Fitting a nanobody to a YdhG-like domain-containing protein

The surface we are looking at belongs to a YdhG-like domain-containing protein. The nanobody covered a helix near the end of the chain, where greasy and acidic side chains sit together, and a neighboring stretch that runs from a short helix into a loop. Nothing was measured in a lab: every structure and outcome was computed.

The target sequence: MSTIQHFILGLDGQQKAIVSYLHHMMLEYDLIGKIRFKIPMYFQKSWVCYLNPIKNDGIELAFLNGYQLSNEQGILQAKNRKMVAGIDIFHVNEIPETAVREIINEALILDQIAKTKN

The starting nanobody: EVQLVESGGGLVQAGGSLRLSCAASGFTFSSYEMYWYRQAPGKQRVVVASISRRGSTYYSNSVKGRFTISRDNAKNTVYLQMNSLKPEDTAVYYCARISKRGGVATYHWGQGTQVTVSS

Co-folded model of the target and the binder:
Amino acid sequence: MSTIQHFILGLDGQQKAIVSYLHHMMLEYDLIGKIRFKIPMYFQKSWVCYLNPIKNDGIELAFLNGYQLSNEQGILQAKNRKMVAGIDIFHVNEIPETAVREIINEALILDQIAKTKN
Amino acid sequence: EVQLVESGGGLVQAGGSLRLSCAASGFTFSSYEMYWYRQAPGKQRVVVASISRRGSTYYSNSVKGRFTISRDNAKNTVYLQMNSLKPEDTAVYYCARISKRGGVATYHWGQGTQVTVSS
Repeated sequence: MSTIQHFILGLDGQQKAIVSYLHHMMLEYDLIGKIRFKIPMYFQKSWVCYLNPIKNDGIELAFLNGYQLSNEQGILQAKNRKMVAGIDIFHVNEIPETAVREIINEALILDQIAKTKN
Repeated sequence: EVQLVESGGGLVQAGGSLRLSCAASGFTFSSYEMYWYRQAPGKQRVVVASISRRGSTYYSNSVKGRFTISRDNAKNTVYLQMNSLKPEDTAVYYCARISKRGGVATYHWGQGTQVTVSS
């Protein structure tokens, strides 16, 4: 059982449902999930995104370099953060899956280019 | 003023090839990473390929092995060579540059060029 699966077992209600769904989605990508700062975080060549419990039994899916993302889907919020942008989710059935997958793909490409030398 | 002008789109049969160009002006082209995005009918604009200032390239999984991004800094131009085209590659293709001013990232888009891949 992964450390993230152990984290999920400690959740209840919508937070458990949302994190379970998003973690399963993350496993479809070449991302390594680890617990950091007591929350699930996902790594490719650098840290890409994380799942953070928030008030009212919600989860924020946040992108560490979210300021670089196009936000063509219109769902990311910076919330007075200079680099981080994310989406607050309060029910598993309201996850905008297509938009989330598009943003993950964009974030992975941007992460790859940032680490490459000429 | 930043300007990006795409060209080279058109109608092509599946399995065919096209080469897109993006002419850049109004900025120091060699100082920026460059990107190709596409927008299929009824869908959102999504990234296809990127090229670093030094020429390193990255691709979405859907185009890896078929598309090649390149740049010519002397001509201020970025290219997208598209081979083995499929109907699902049908989209408007956009050249993009990202700038960061005052802690805000801004995407600069071209007008787009239509690529249509038939049967």

Numbering runs sequentially along each chain rather than by an antibody scheme. At the start, the binder's CDR1 and CDR2 lay against target L110, Q112 and I113, its CDR3 covered Y67 through S70, and its framework met E72, E102, E106 and I109. Each candidate was built on the current lead, the best design up to that point.

The first candidate was S56Q/K100T. Binder S56, in CDR2, had no steady contact, while K100, in CDR3, rested on target Y67 and hydrogen bonded to it. In this variant, the predicted interaction was strengthened, and it became the current lead. Q56 found no steady partner either, and T100 stayed against Y67 without the hydrogen bond. The contacts did not explain the gain, and neither change could be credited alone.

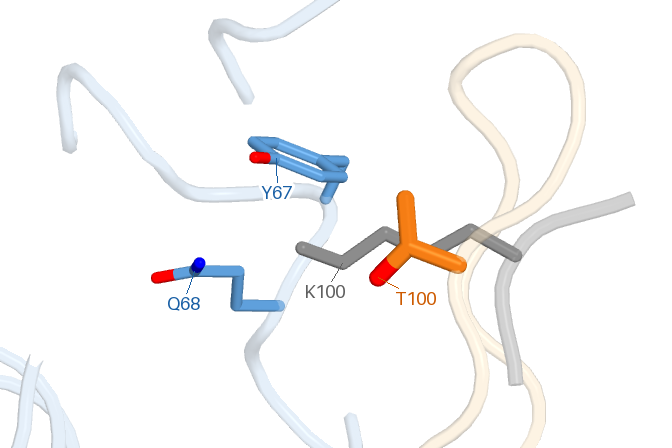
K100T beside target Y67 and Q68, with the old side chain gray, the new one orange and the target's residues blue. Throughout, dashed lines are the polar contacts of just the one model drawn; the text counts only contacts that most of the models share.

Next came R53N, at a CDR2 arginine close to the like-charged K115 of the target. Judged against the current lead, it made essentially no difference to predicted binding and was not kept. N53 only grazed K115, and the result suggested that the repulsion had cost little.

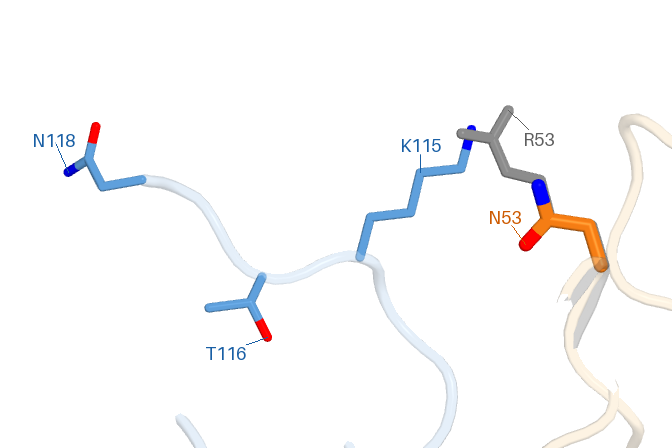
R53N near target K115, T116 and N118.

A105L changed a CDR3 alanine that sat against target Y67. Compared with the current lead, this binder showed a large loss of predicted affinity. It could not be placed on the target with confidence, perhaps because leucine needed more room than this spot offered.

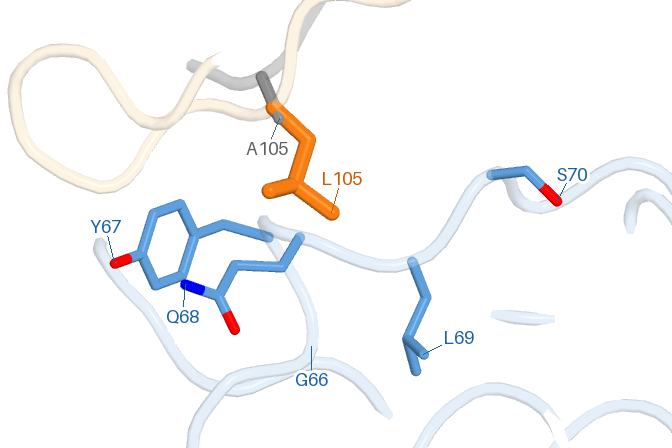
A105L laid onto the earlier pose, beside target G66 through S70.

Y58L/A105V changed that same alanine along with Y58 in CDR2, which lay on target Q112 and I113 and hydrogen bonded to the Q112 backbone. The computed binding outlook was strongly negative. No reliable pose emerged. The branched valine may have crowded Y67, the tyrosine's contacts may have been missed, or both.

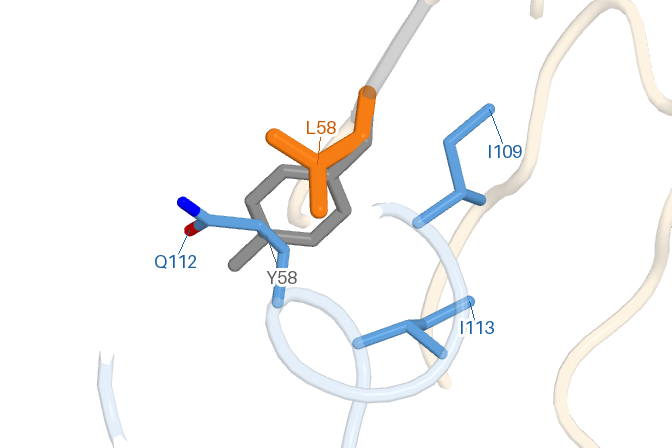
Y58L laid onto the earlier pose, with target I109, Q112 and I113.

E33F took us to CDR1, where the glutamate leaned on target I113. In this variant, the modelled interaction was greatly weakened, and the binder's placement became uncertain. An aromatic ring can suit an isoleucine neighbor, but here it may have been too bulky and rigid.

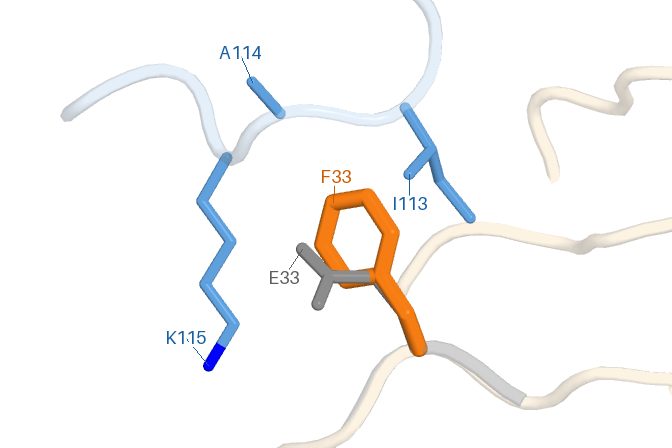
E33F laid onto the earlier pose, near target I113, A114 and K115.

S50L/R53Y made two changes in CDR2, where S50 just brushed target I109 and I113 and R53 stood near K115. Against the current lead, the pair sharply diminished predicted binding and left no dependable pose. Since asparagine had been tolerated at position 53, losing the arginine seemed a less likely cause than adding bulk at either site.

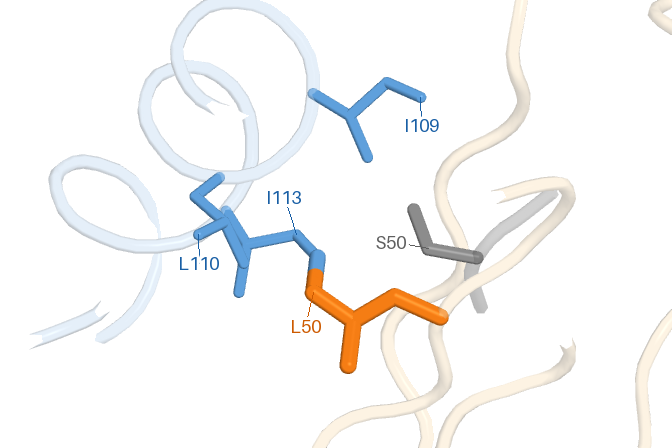
S50L with target I109, L110 and I113.

Then came S52F/Y58F. Both of these CDR2 residues touched target I113, and Y58 also held Q112. The binder carrying them showed a steep drop in expected affinity, with no trustworthy placement. Phenylalanine at 58 lacked the hydroxyl for hydrogen bonding, and at 52 it put a large ring in a serine's place. Either could have been responsible.

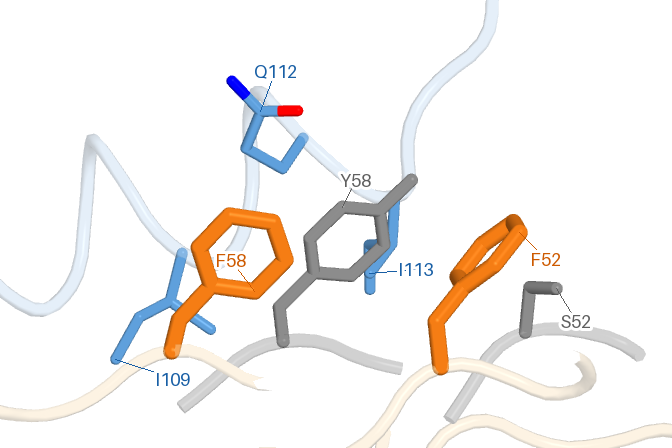
S52F/Y58F with target I109, Q112 and I113.

S50F/I51Y changed adjacent CDR2 residues that only skimmed the helix, S50 at target I109 and I113, and I51 at I113. The predicted outlook for binding was much poorer, and the pose was unresolved. One reading is that light contact did not mean there was space for two rings.

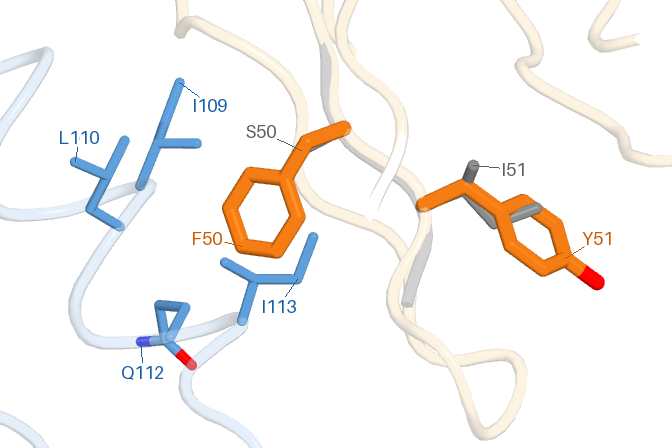
S50F/I51Y laid onto the earlier pose, with target I109, L110, Q112 and I113.

E33V/Y58L replaced two binder residues resting on target I113, with Y58 also bonded to the Q112 backbone. In this variant, the computed interaction was much weaker, and no convincing complex formed. Swapping polar groups for branched hydrocarbons may have spoiled the fit around I113, though the two effects could not be separated.

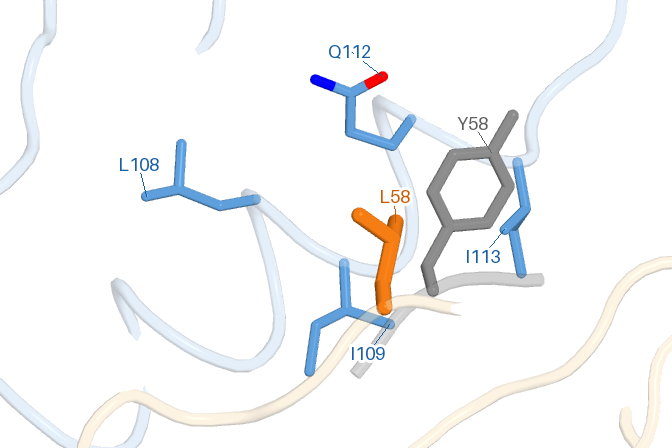
Y58L with target L108, I109, Q112 and I113.

S50G removed the side chain that brushed target I109 and I113. Judged against the current lead, it greatly improved predicted binding and was carried forward. G50 itself still made only faint contact, but its surroundings rearranged. Binder E33 gained target A114, Y35 gained I109, and Y58 moved its hydrogen bond from the Q112 backbone to target Q44. Binder S52 left I113, and Y107 lost a hydrogen bond to target E106. Removing the side chain probably let the helix settle more comfortably against the nanobody.

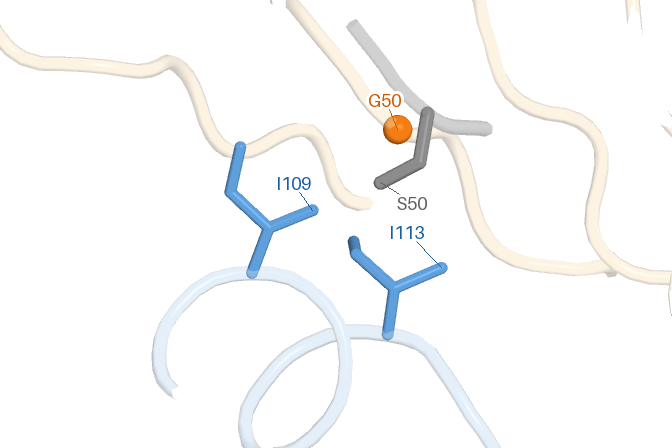
S50G facing target I109 and I113.

Y58S/T100K followed. Binder Y58 now lay against target Q44, L108, I109, Q112 and I113, and T100 against Y67. Compared with the current lead, this binder showed a gain in predicted affinity and took its place. S58 kept I109, Q112 and I113 but gave up Q44 and L108. The restored K100 rested on Y67 and hydrogen bonded to Q68, and binder A105 regained contact with Y67. The new bond may have helped, but this lysine had been removed in an earlier gain, so its value was unclear and may depend on context.

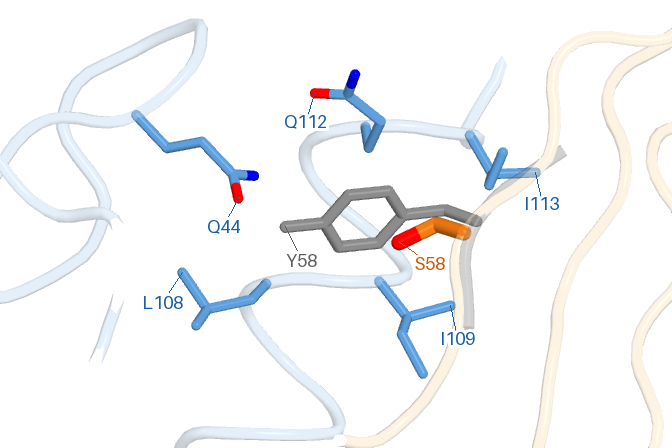
Y58S with target Q44, L108, I109, Q112 and I113.

G50R/Y59F changed two CDR2 residues with only glancing contacts, G50 with target I109 and I113, and Y59 with I109. The modelled binding outlook was strongly negative. R50 pressed on I109, L110 and I113 and hydrogen bonded to the backbone of the first two, while F59 grazed I109 and Q112. But the pose shifted: binder E33 lost I113, and Y35 lost I109 and I113. The arginine seemed to win its contacts at the expense of CDR1, although it was not tested alone.

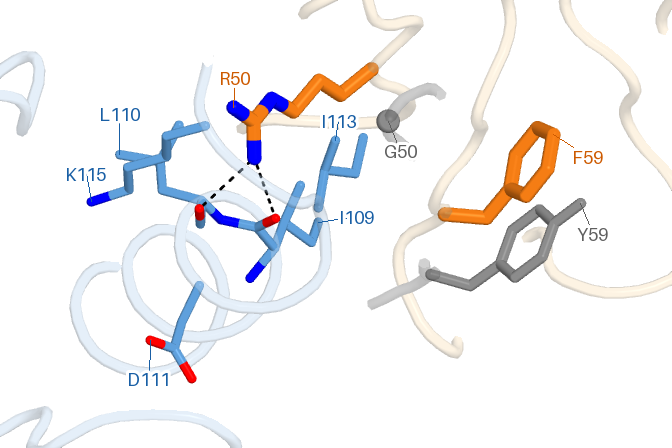
G50R/Y59F with target I109, L110, D111, I113 and K115.

G50H/A105V changed the glycine facing target I109 and I113 and the alanine resting on Y67 and Q68. In this variant, the predicted interaction was severely weakened, with no reliable pose. Crowding at either site would fit the earlier results with larger residues there.

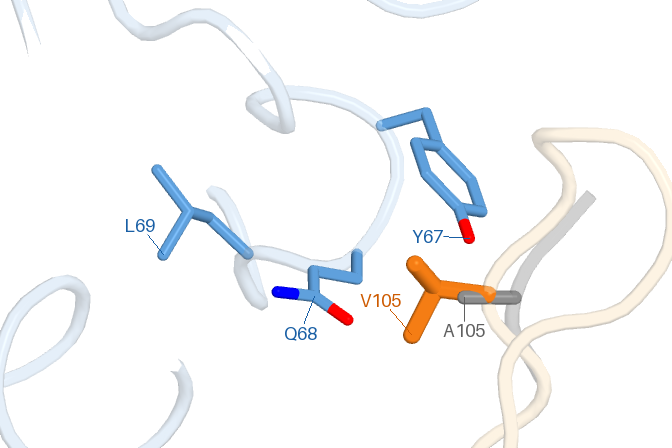
A105V laid onto the earlier pose, with target Y67, Q68 and L69.

Y107Q changed a CDR3 tyrosine that lay across target Q68, L69 and S70 and hydrogen bonded to the backbone of Q68 and S70. Against the current lead, it greatly diminished expected binding. Q107 made only a hydrogen bond to the L69 backbone. Binder I98 also lost target L110, and K100 lost its bond to Q68. The tyrosine probably both gripped this stretch and braced the rest of CDR3.

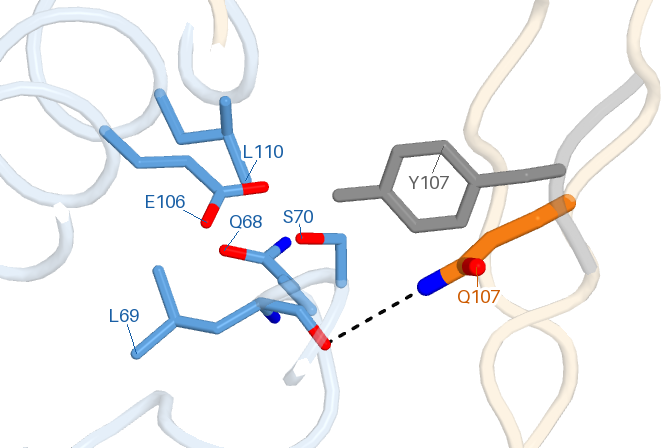
Y107Q with target Q68, L69, S70, E106 and L110.

In E33V/Q56I, the old E33 lay on target I113 and A114, while Q56 skimmed target K45, Q112 and I113. The binder carrying both changes showed a large loss of computed affinity. V33 kept I113 but not A114, and I56 grazed I113 and T116. Binder Y107 recovered its bond to target E106 and R53 moved away from K115, but binder Q44 and I98 lost target E72 and L110, respectively. Such scattered effects suggested a less favorable seating, which either change could have caused.

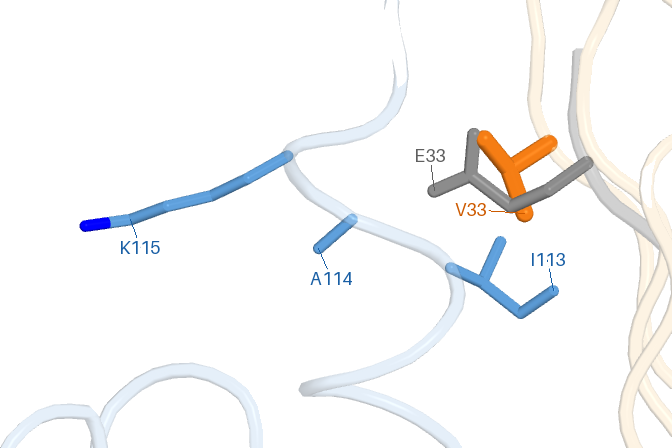
E33V with target I113, A114 and K115.

G50I changed only the glycine lying lightly against target I109 and I113. Its predicted binding outlook was far worse, and the binder could not be confidently placed. Isoleucine matched its neighbors chemically, so its size, or the loss of glycine's flexibility, was the likelier problem.

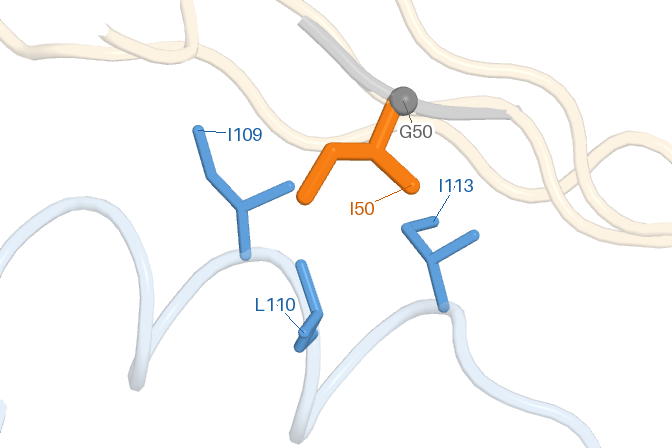
G50I laid onto the earlier pose, with target I109, L110 and I113.

The best design overall was therefore the one produced by Y58S/T100K. With position 100 back at lysine, it differed from the start by S50G/S56Q/Y58S. Its predicted binding was far better than the starting nanobody's, and its interface was modelled with confidence.

The final sequence: EVQLVESGGGLVQAGGSLRLSCAASGFTFSSYEMYWYRQAPGKQRVVVAGISRRGQTSYSNSVKGRFTISRDNAKNTVYLQMNSLKPEDTAVYYCARISKRGGVATYHWGQGTQVTVSS

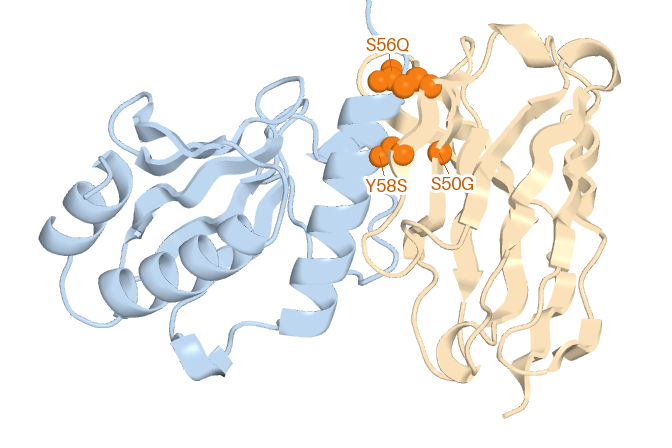
The whole final complex, with the target pale blue, the binder pale orange and the side chains that differ from the start as orange spheres.

So what did this target want from a binder? Opposite its I109 and I113, the predictions favored glycine at binder position 50, with E33, Y35, S58 and I98 supplying the packing around the helix. Along target Y67 through S70, they favored tyrosine at 107, for its ring and backbone hydrogen bonds, and a small alanine at 105, with K100 reaching Q68. In the framework, binder Y37 hydrogen bonded to target E106, R45 formed a salt bridge with E72, and V46 and V47 lay on the helix, though none of these was varied.

The predictions argued against bulk at 50 or 105, against trading Y107 for a smaller polar residue, and against a ring at 33, where valine also fared poorly in paired changes. Removing the like charge at 53 brought nothing. Greasy as the helix was, the predictions favored giving it room over pressing larger hydrophobic side chains against it.